The target was a bacterial DUF1508 domain-containing protein: MSWSYKIKSGTFWISPQSNGRYLLSINNQALGSYHSPQSAADDVYQCATGYDAWDNKGSCLEPTDLSEWNTHAR

The starting binder was a 120-residue nanobody, numbered sequentially along its chain: QVQLQESGGGLVQAGGSLRLSCAASGSILYQAEDDWDRQAPGKQRELVATIYRSGRTEYADSVKGRFTISRDNAKNTVYLQMNSLKPEDTAVYYCNAIVGERGGEPGDYWGQGTQVTVSS

The site on the target ran from a strand surface (R21, L23 and Q29 to Y34), through H35 in the following loop, to a helix bearing S39 and D43, with loops at N19 and A48 to G50 nearby. The binder's CDR1 lay against the strands, CDR2 stretched from there to the helix, and CDR3 reached R21 and L23. All structures and outcomes here were computed from models of the interface, not measured. Each step altered the best design so far, the parent.

The first swap was T50I, in CDR2, where threonine hydrogen-bonded to target H35 and packed against it. With isoleucine installed, the binder was predicted to be far inferior, and no reliable pose emerged. Isoleucine keeps the branched shape but adds bulk and lacks the hydroxyl, so the hydrogen bond probably mattered.

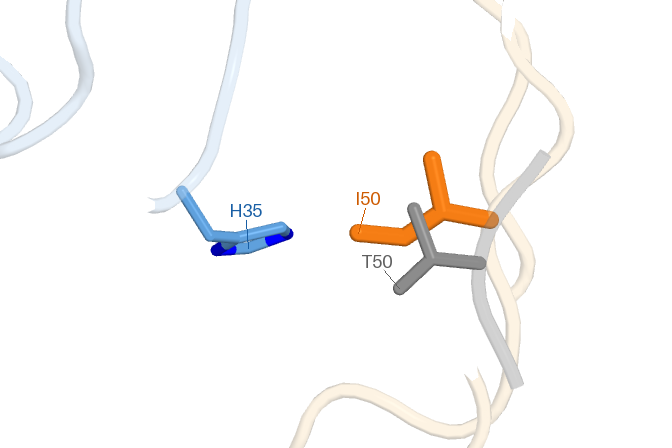
T50I beside target H35, with the old side chain gray, the new one orange and the target blue. The close-ups each come from a single predicted structure, whose polar contacts are dashed; only those that persist from model to model count as bonds in the text.

Next came R56L in CDR2 with D108E in CDR3. R56 made a salt bridge to target D43 and a hydrogen bond to the S39 backbone, while D108 only grazed target N19. The model indicated severely impaired binding and could not place the binder with confidence. Leucine can make neither of arginine's polar contacts, though the longer acid at 108 may share the blame.

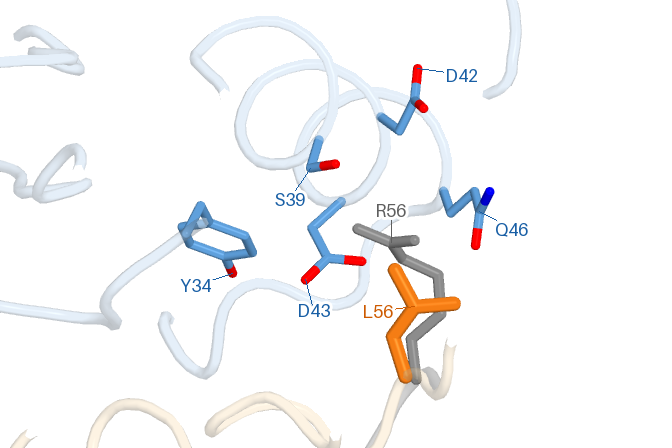
R56L near target S39 and D43.

E33F and D35S changed two CDR1 acids, each salt-bridged to target R21 and hydrogen-bonded to H35. E33 also bonded to target S33 and lay against Y34. Binding was expected to fall steeply. No dependable pose remained, plausibly because R21 had lost both its negative partners at once.

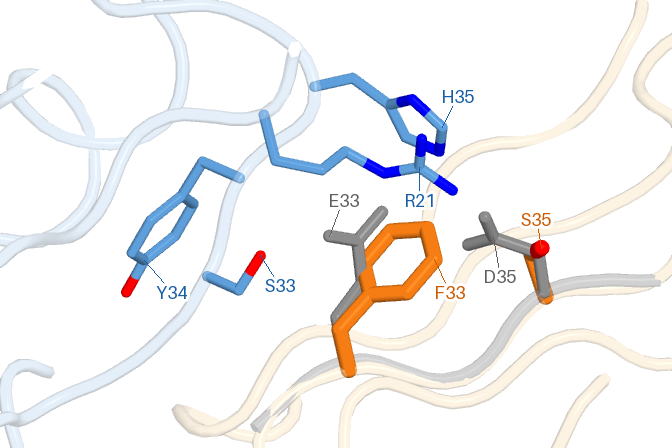
E33F and D35S with target R21, S33, Y34 and H35.

P106I replaced a CDR3 proline resting on target L23. The swap made predicted binding stronger, and this design became the parent. Isoleucine kept L23 and also reached target A30, suggesting that a larger aliphatic group covered this greasy patch better. Nearby contacts rearranged too: binder Y30 gained a hydrogen bond to the A30 backbone as R53 lost one.

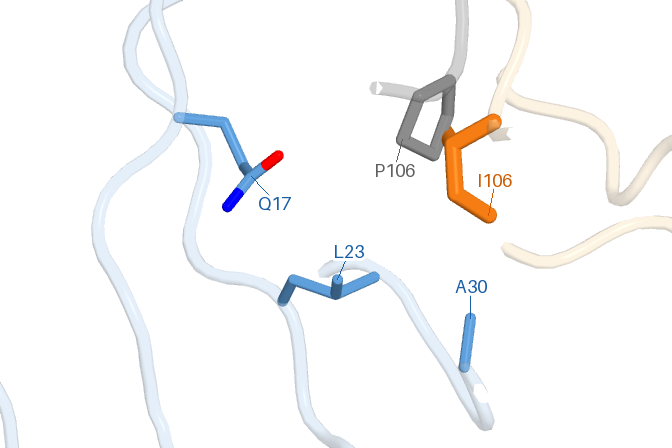
P106I with target Q17, L23 and A30.

Y52K exchanged the CDR2 tyrosine that packed on target Y34 and S39. The resulting binder was predicted to be much poorer. Lysine still touched Y34 and bonded to the target's S33 backbone, but the pose shifted. A thin, flexible chain apparently could not stand in for the broad ring.

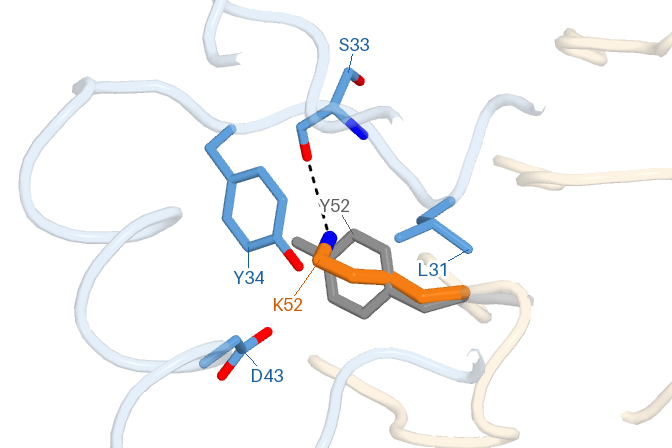
Y52K with target L31, S33, Y34 and D43.

The following step paired E33S with I98H in CDR3. The glutamate held target R21, S33, Y34 and H35, and the isoleucine leaned on target S33. Modelled binding was impaired. Both new side chains hydrogen-bonded to R21, but position 33 lost its salt bridge and its hold on H35. Neutral hydrogen bonds seemed a poor return for that network, although the two swaps could not be separated.

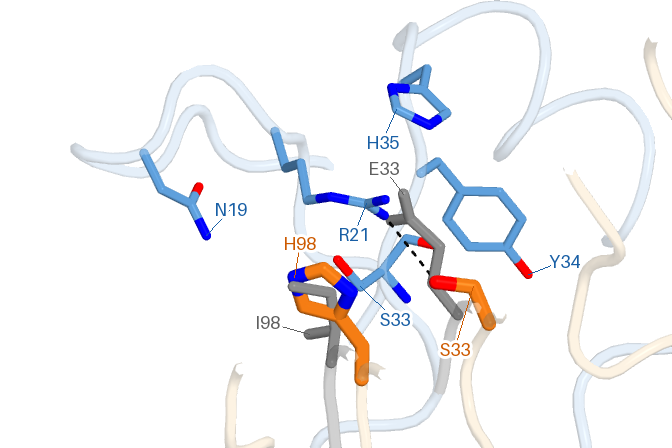
E33S and I98H around target R21, S33 and H35.

T50L and R56N together altered the binder's links to target H35 and to the helix at S39 and D43. The model expected binding to drop sharply and found no convincing pose. Leucine, like isoleucine, offers H35 no hydrogen bond, which might have been enough whatever the asparagine did.

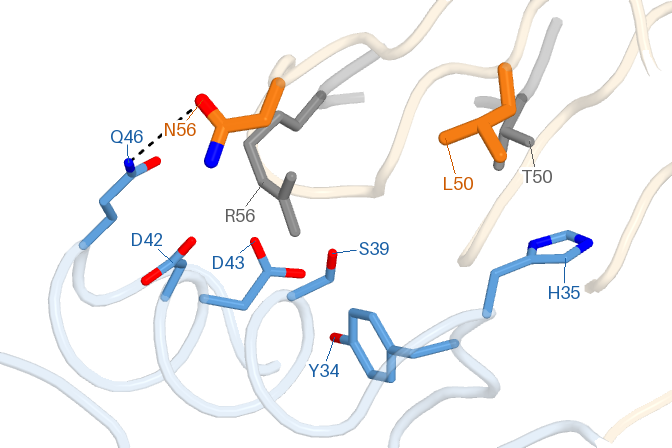
T50L and R56N with target H35, S39 and D43.

D108R reversed the charge of an aspartate that now hydrogen-bonded to target N19. It made predicted binding far weaker, leaving the binder without a well-defined position. Target R21 lies close by, so repulsion between the two arginines is a reasonable guess.

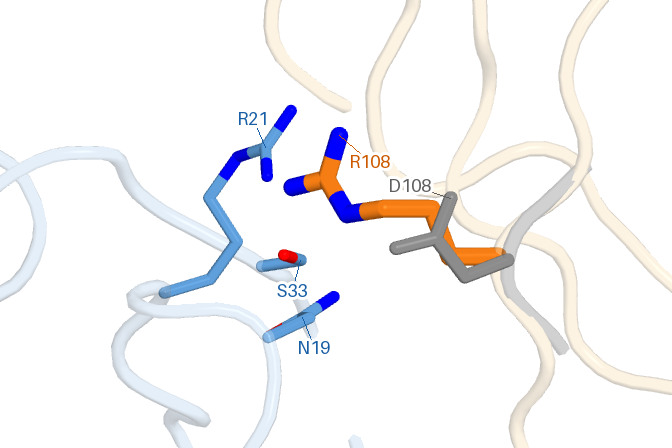
D108R near target N19, R21 and S33.

A32L in CDR1 came with S54M in CDR2. The alanine touched target G32, while the serine bonded to target D43 and packed on A48. With both installed, the binder was predicted to be superior, and it took over as parent. L32 covered target G32 and S33, with a main-chain hydrogen bond to the latter, and M54 gave up D43 to lie along A48, T49 and G50. The added nonpolar packing probably outweighed the lost bond, but neither swap was tested alone.

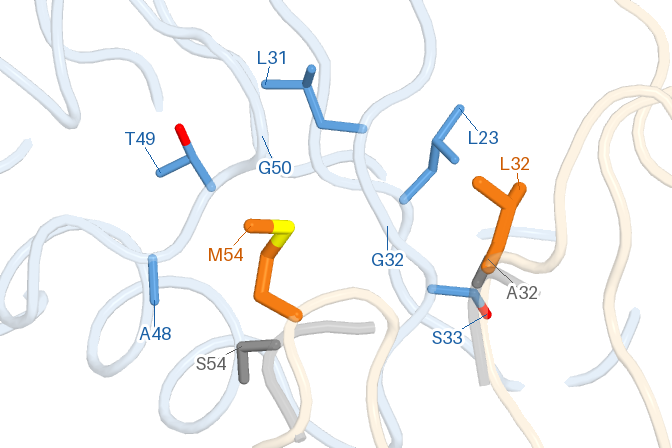
A32L and S54M with target G32, S33, A48, T49 and G50.

Y52W and R56Y then put new rings into CDR2. By now Y52 packed on target S33, Y34, H35 and S39, and R56 still gripped S39 and D43. The model pointed to badly impaired binding, with no trustworthy pose. Two bulky rings may have crowded the helix, and the salt bridge was forfeited as well.

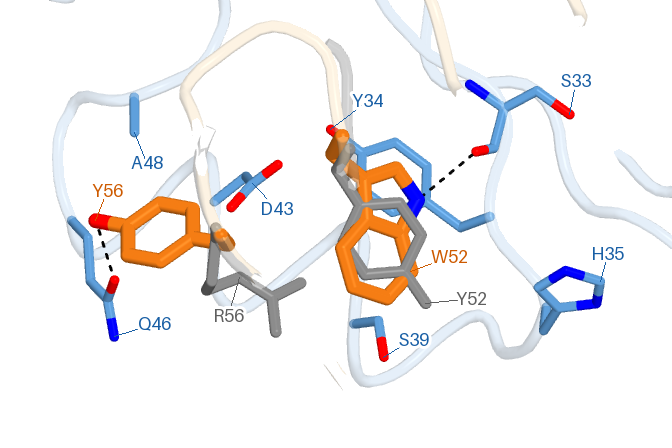
Y52W and R56Y with target Y34, H35, S39 and D43.

L32F was combined with R53G. The leucine sat on target G32 and S33, and the CDR2 arginine bonded to the target backbone at A30 and L31. Binding was expected to hold roughly level, so the parent stayed. Phenylalanine spread across target A30 to S33 without the main-chain bond, and glycine made no lasting contact. Wider packing may have offset the missing bonds, or those bonds may have counted for little.

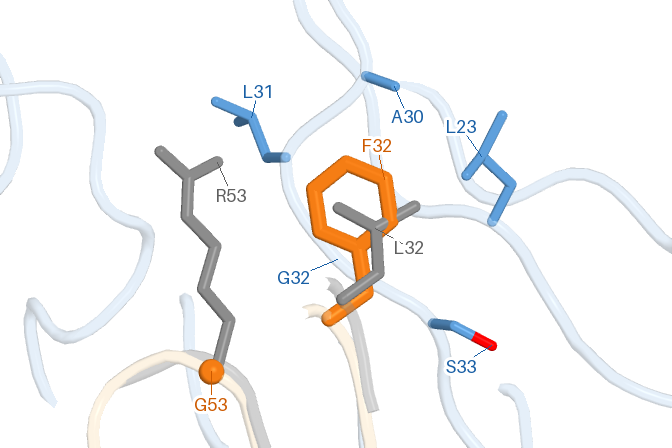
L32F and R53G along target A30 to S33.

E33A and I98V trimmed two side chains that met target S33, the glutamate also engaging R21 and H35. The pair made computed binding weaker. Valine packed on target R21 and S33, whereas alanine retained only a touch on S33. As with serine at 33, the missing carboxylate was the likelier cause.

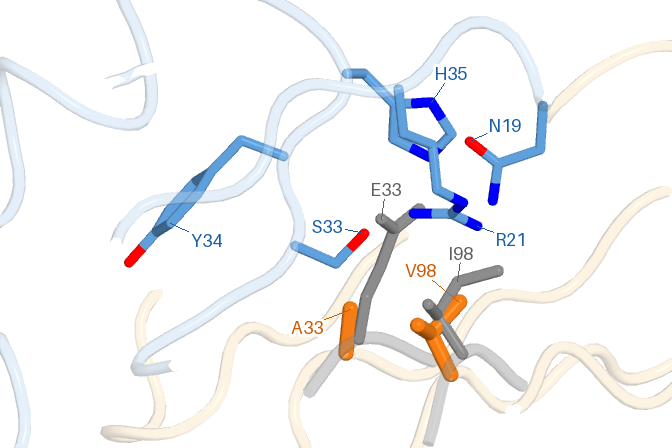
E33A and I98V near target R21, S33 and H35.

T50E and Y52S changed the threonine bonded to target H35 and the tyrosine spanning S33 to H35 and S39. This binder was predicted to be greatly inferior. Glutamate lay against H35 without a hydrogen bond, serine scarcely reached the target, and binder E58 lost its bond to S39. Losing either the hydroxyl at 50 or the ring at 52 could explain it.

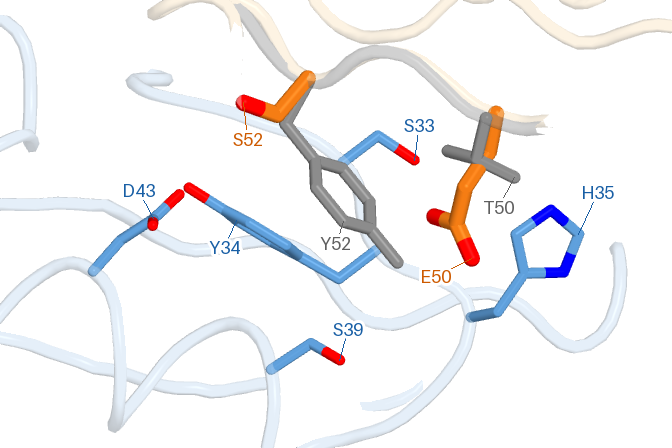
T50E and Y52S with target Y34, H35, S39 and D43.

G103N added a side chain at a CDR3 position with no persistent target contact. Modelled binding was essentially unaltered, and the swap was not kept. The asparagine found no partner either, presumably being too far away.

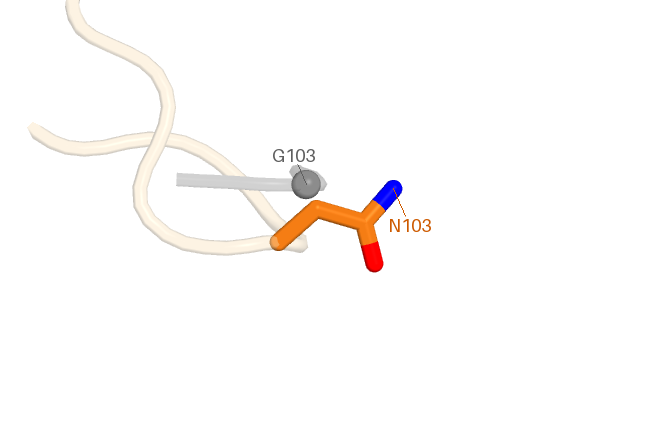
G103N, with no target residue near enough to draw.

R56T shortened the arginine that bridged to target D43 and bonded to the S39 backbone. The model expected binding to stay about the same, and the parent was retained. Threonine hydrogen-bonded to D43, while binder Y52 picked up a bond to the target's H35 backbone. The salt bridge thus looked dispensable, and the earlier losses involving position 56 may have owed much to the accompanying swaps.

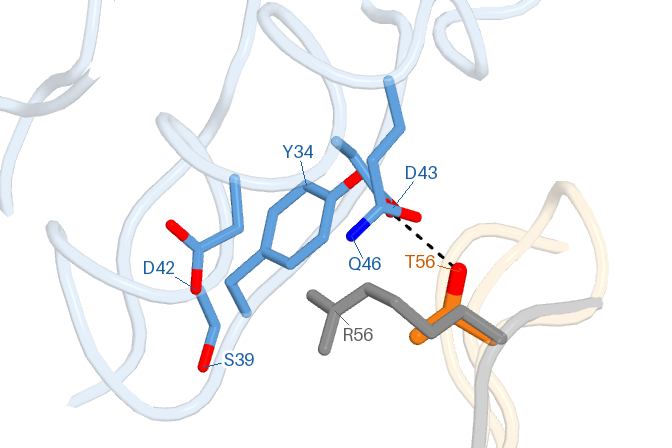
R56T near target S39 and D43.

G100V was then tried together with G103N, replacing two CDR3 glycines that had no regular contact with the target. The pair made predicted binding stronger and was carried forward. V100 merely brushed target A30, and N103 remained free. Since G103N alone had changed little, valine probably made the difference. The contacts do not explain the gain, though replacing glycine may have steadied the loop.

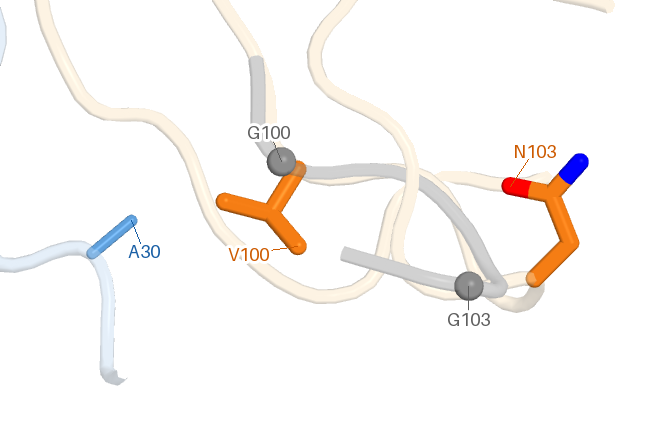
G100V and G103N, with target A30.

T50Y put an aromatic ring in place of the threonine that bonded to and packed on target H35. The binder was predicted to be inferior to its parent. Tyrosine kept the packing but made no hydrogen bond, and binder E33 and Y52 each lost a packing contact. Its hydroxyl probably sat too far out to serve as threonine's had.

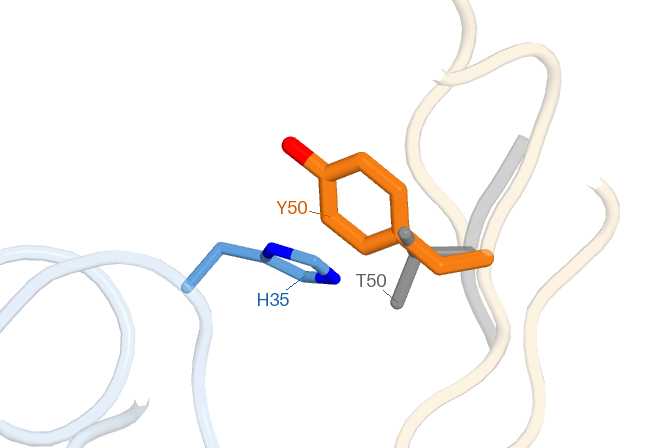
T50Y beside target H35.

The best design carried A32L, S54M, G100V, G103N and P106I. It was predicted to bind far better than the start, with a confidently modelled interface: QVQLQESGGGLVQAGGSLRLSCAASGSILYQLEDDWDRQAPGKQRELVATIYRMGRTEYADSVKGRFTISRDNAKNTVYLQMNSLKPEDTAVYYCNAIVVERNGEIGDYWGQGTQVTVSS

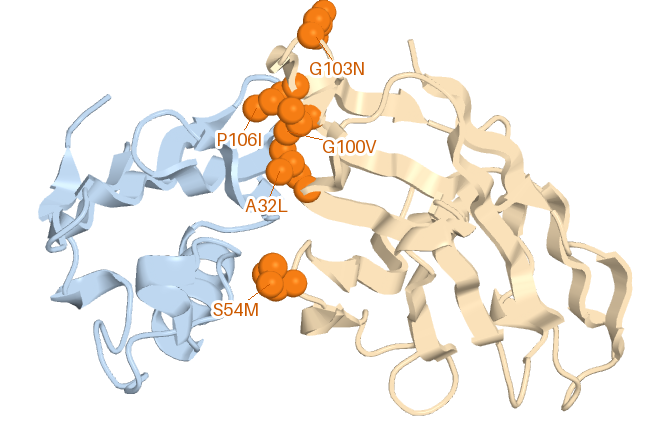
The final complex, with the target pale blue, the binder pale orange and the changed side chains as orange spheres.

For this target, the predictions favor a conserved polar center with more nonpolar packing around it. In the center, the binder's acids at 33 and 35 paired with target R21 and H35, threonine at 50 gave H35 a short-range hydrogen bond, and tyrosine at 52 lay on Y34. Around it, the favored choices were isoleucine at 106 against target L23, leucine at 32 over the strand together with methionine at 54 along A48 to G50, and probably valine at 100. Position 56 could meet target D43 with either arginine or threonine, and 103 seemed to matter little. The predictions argue against removing the acid at 33, putting larger side chains at 50, replacing the tyrosine at 52, or placing a positive charge at 108 near target R21.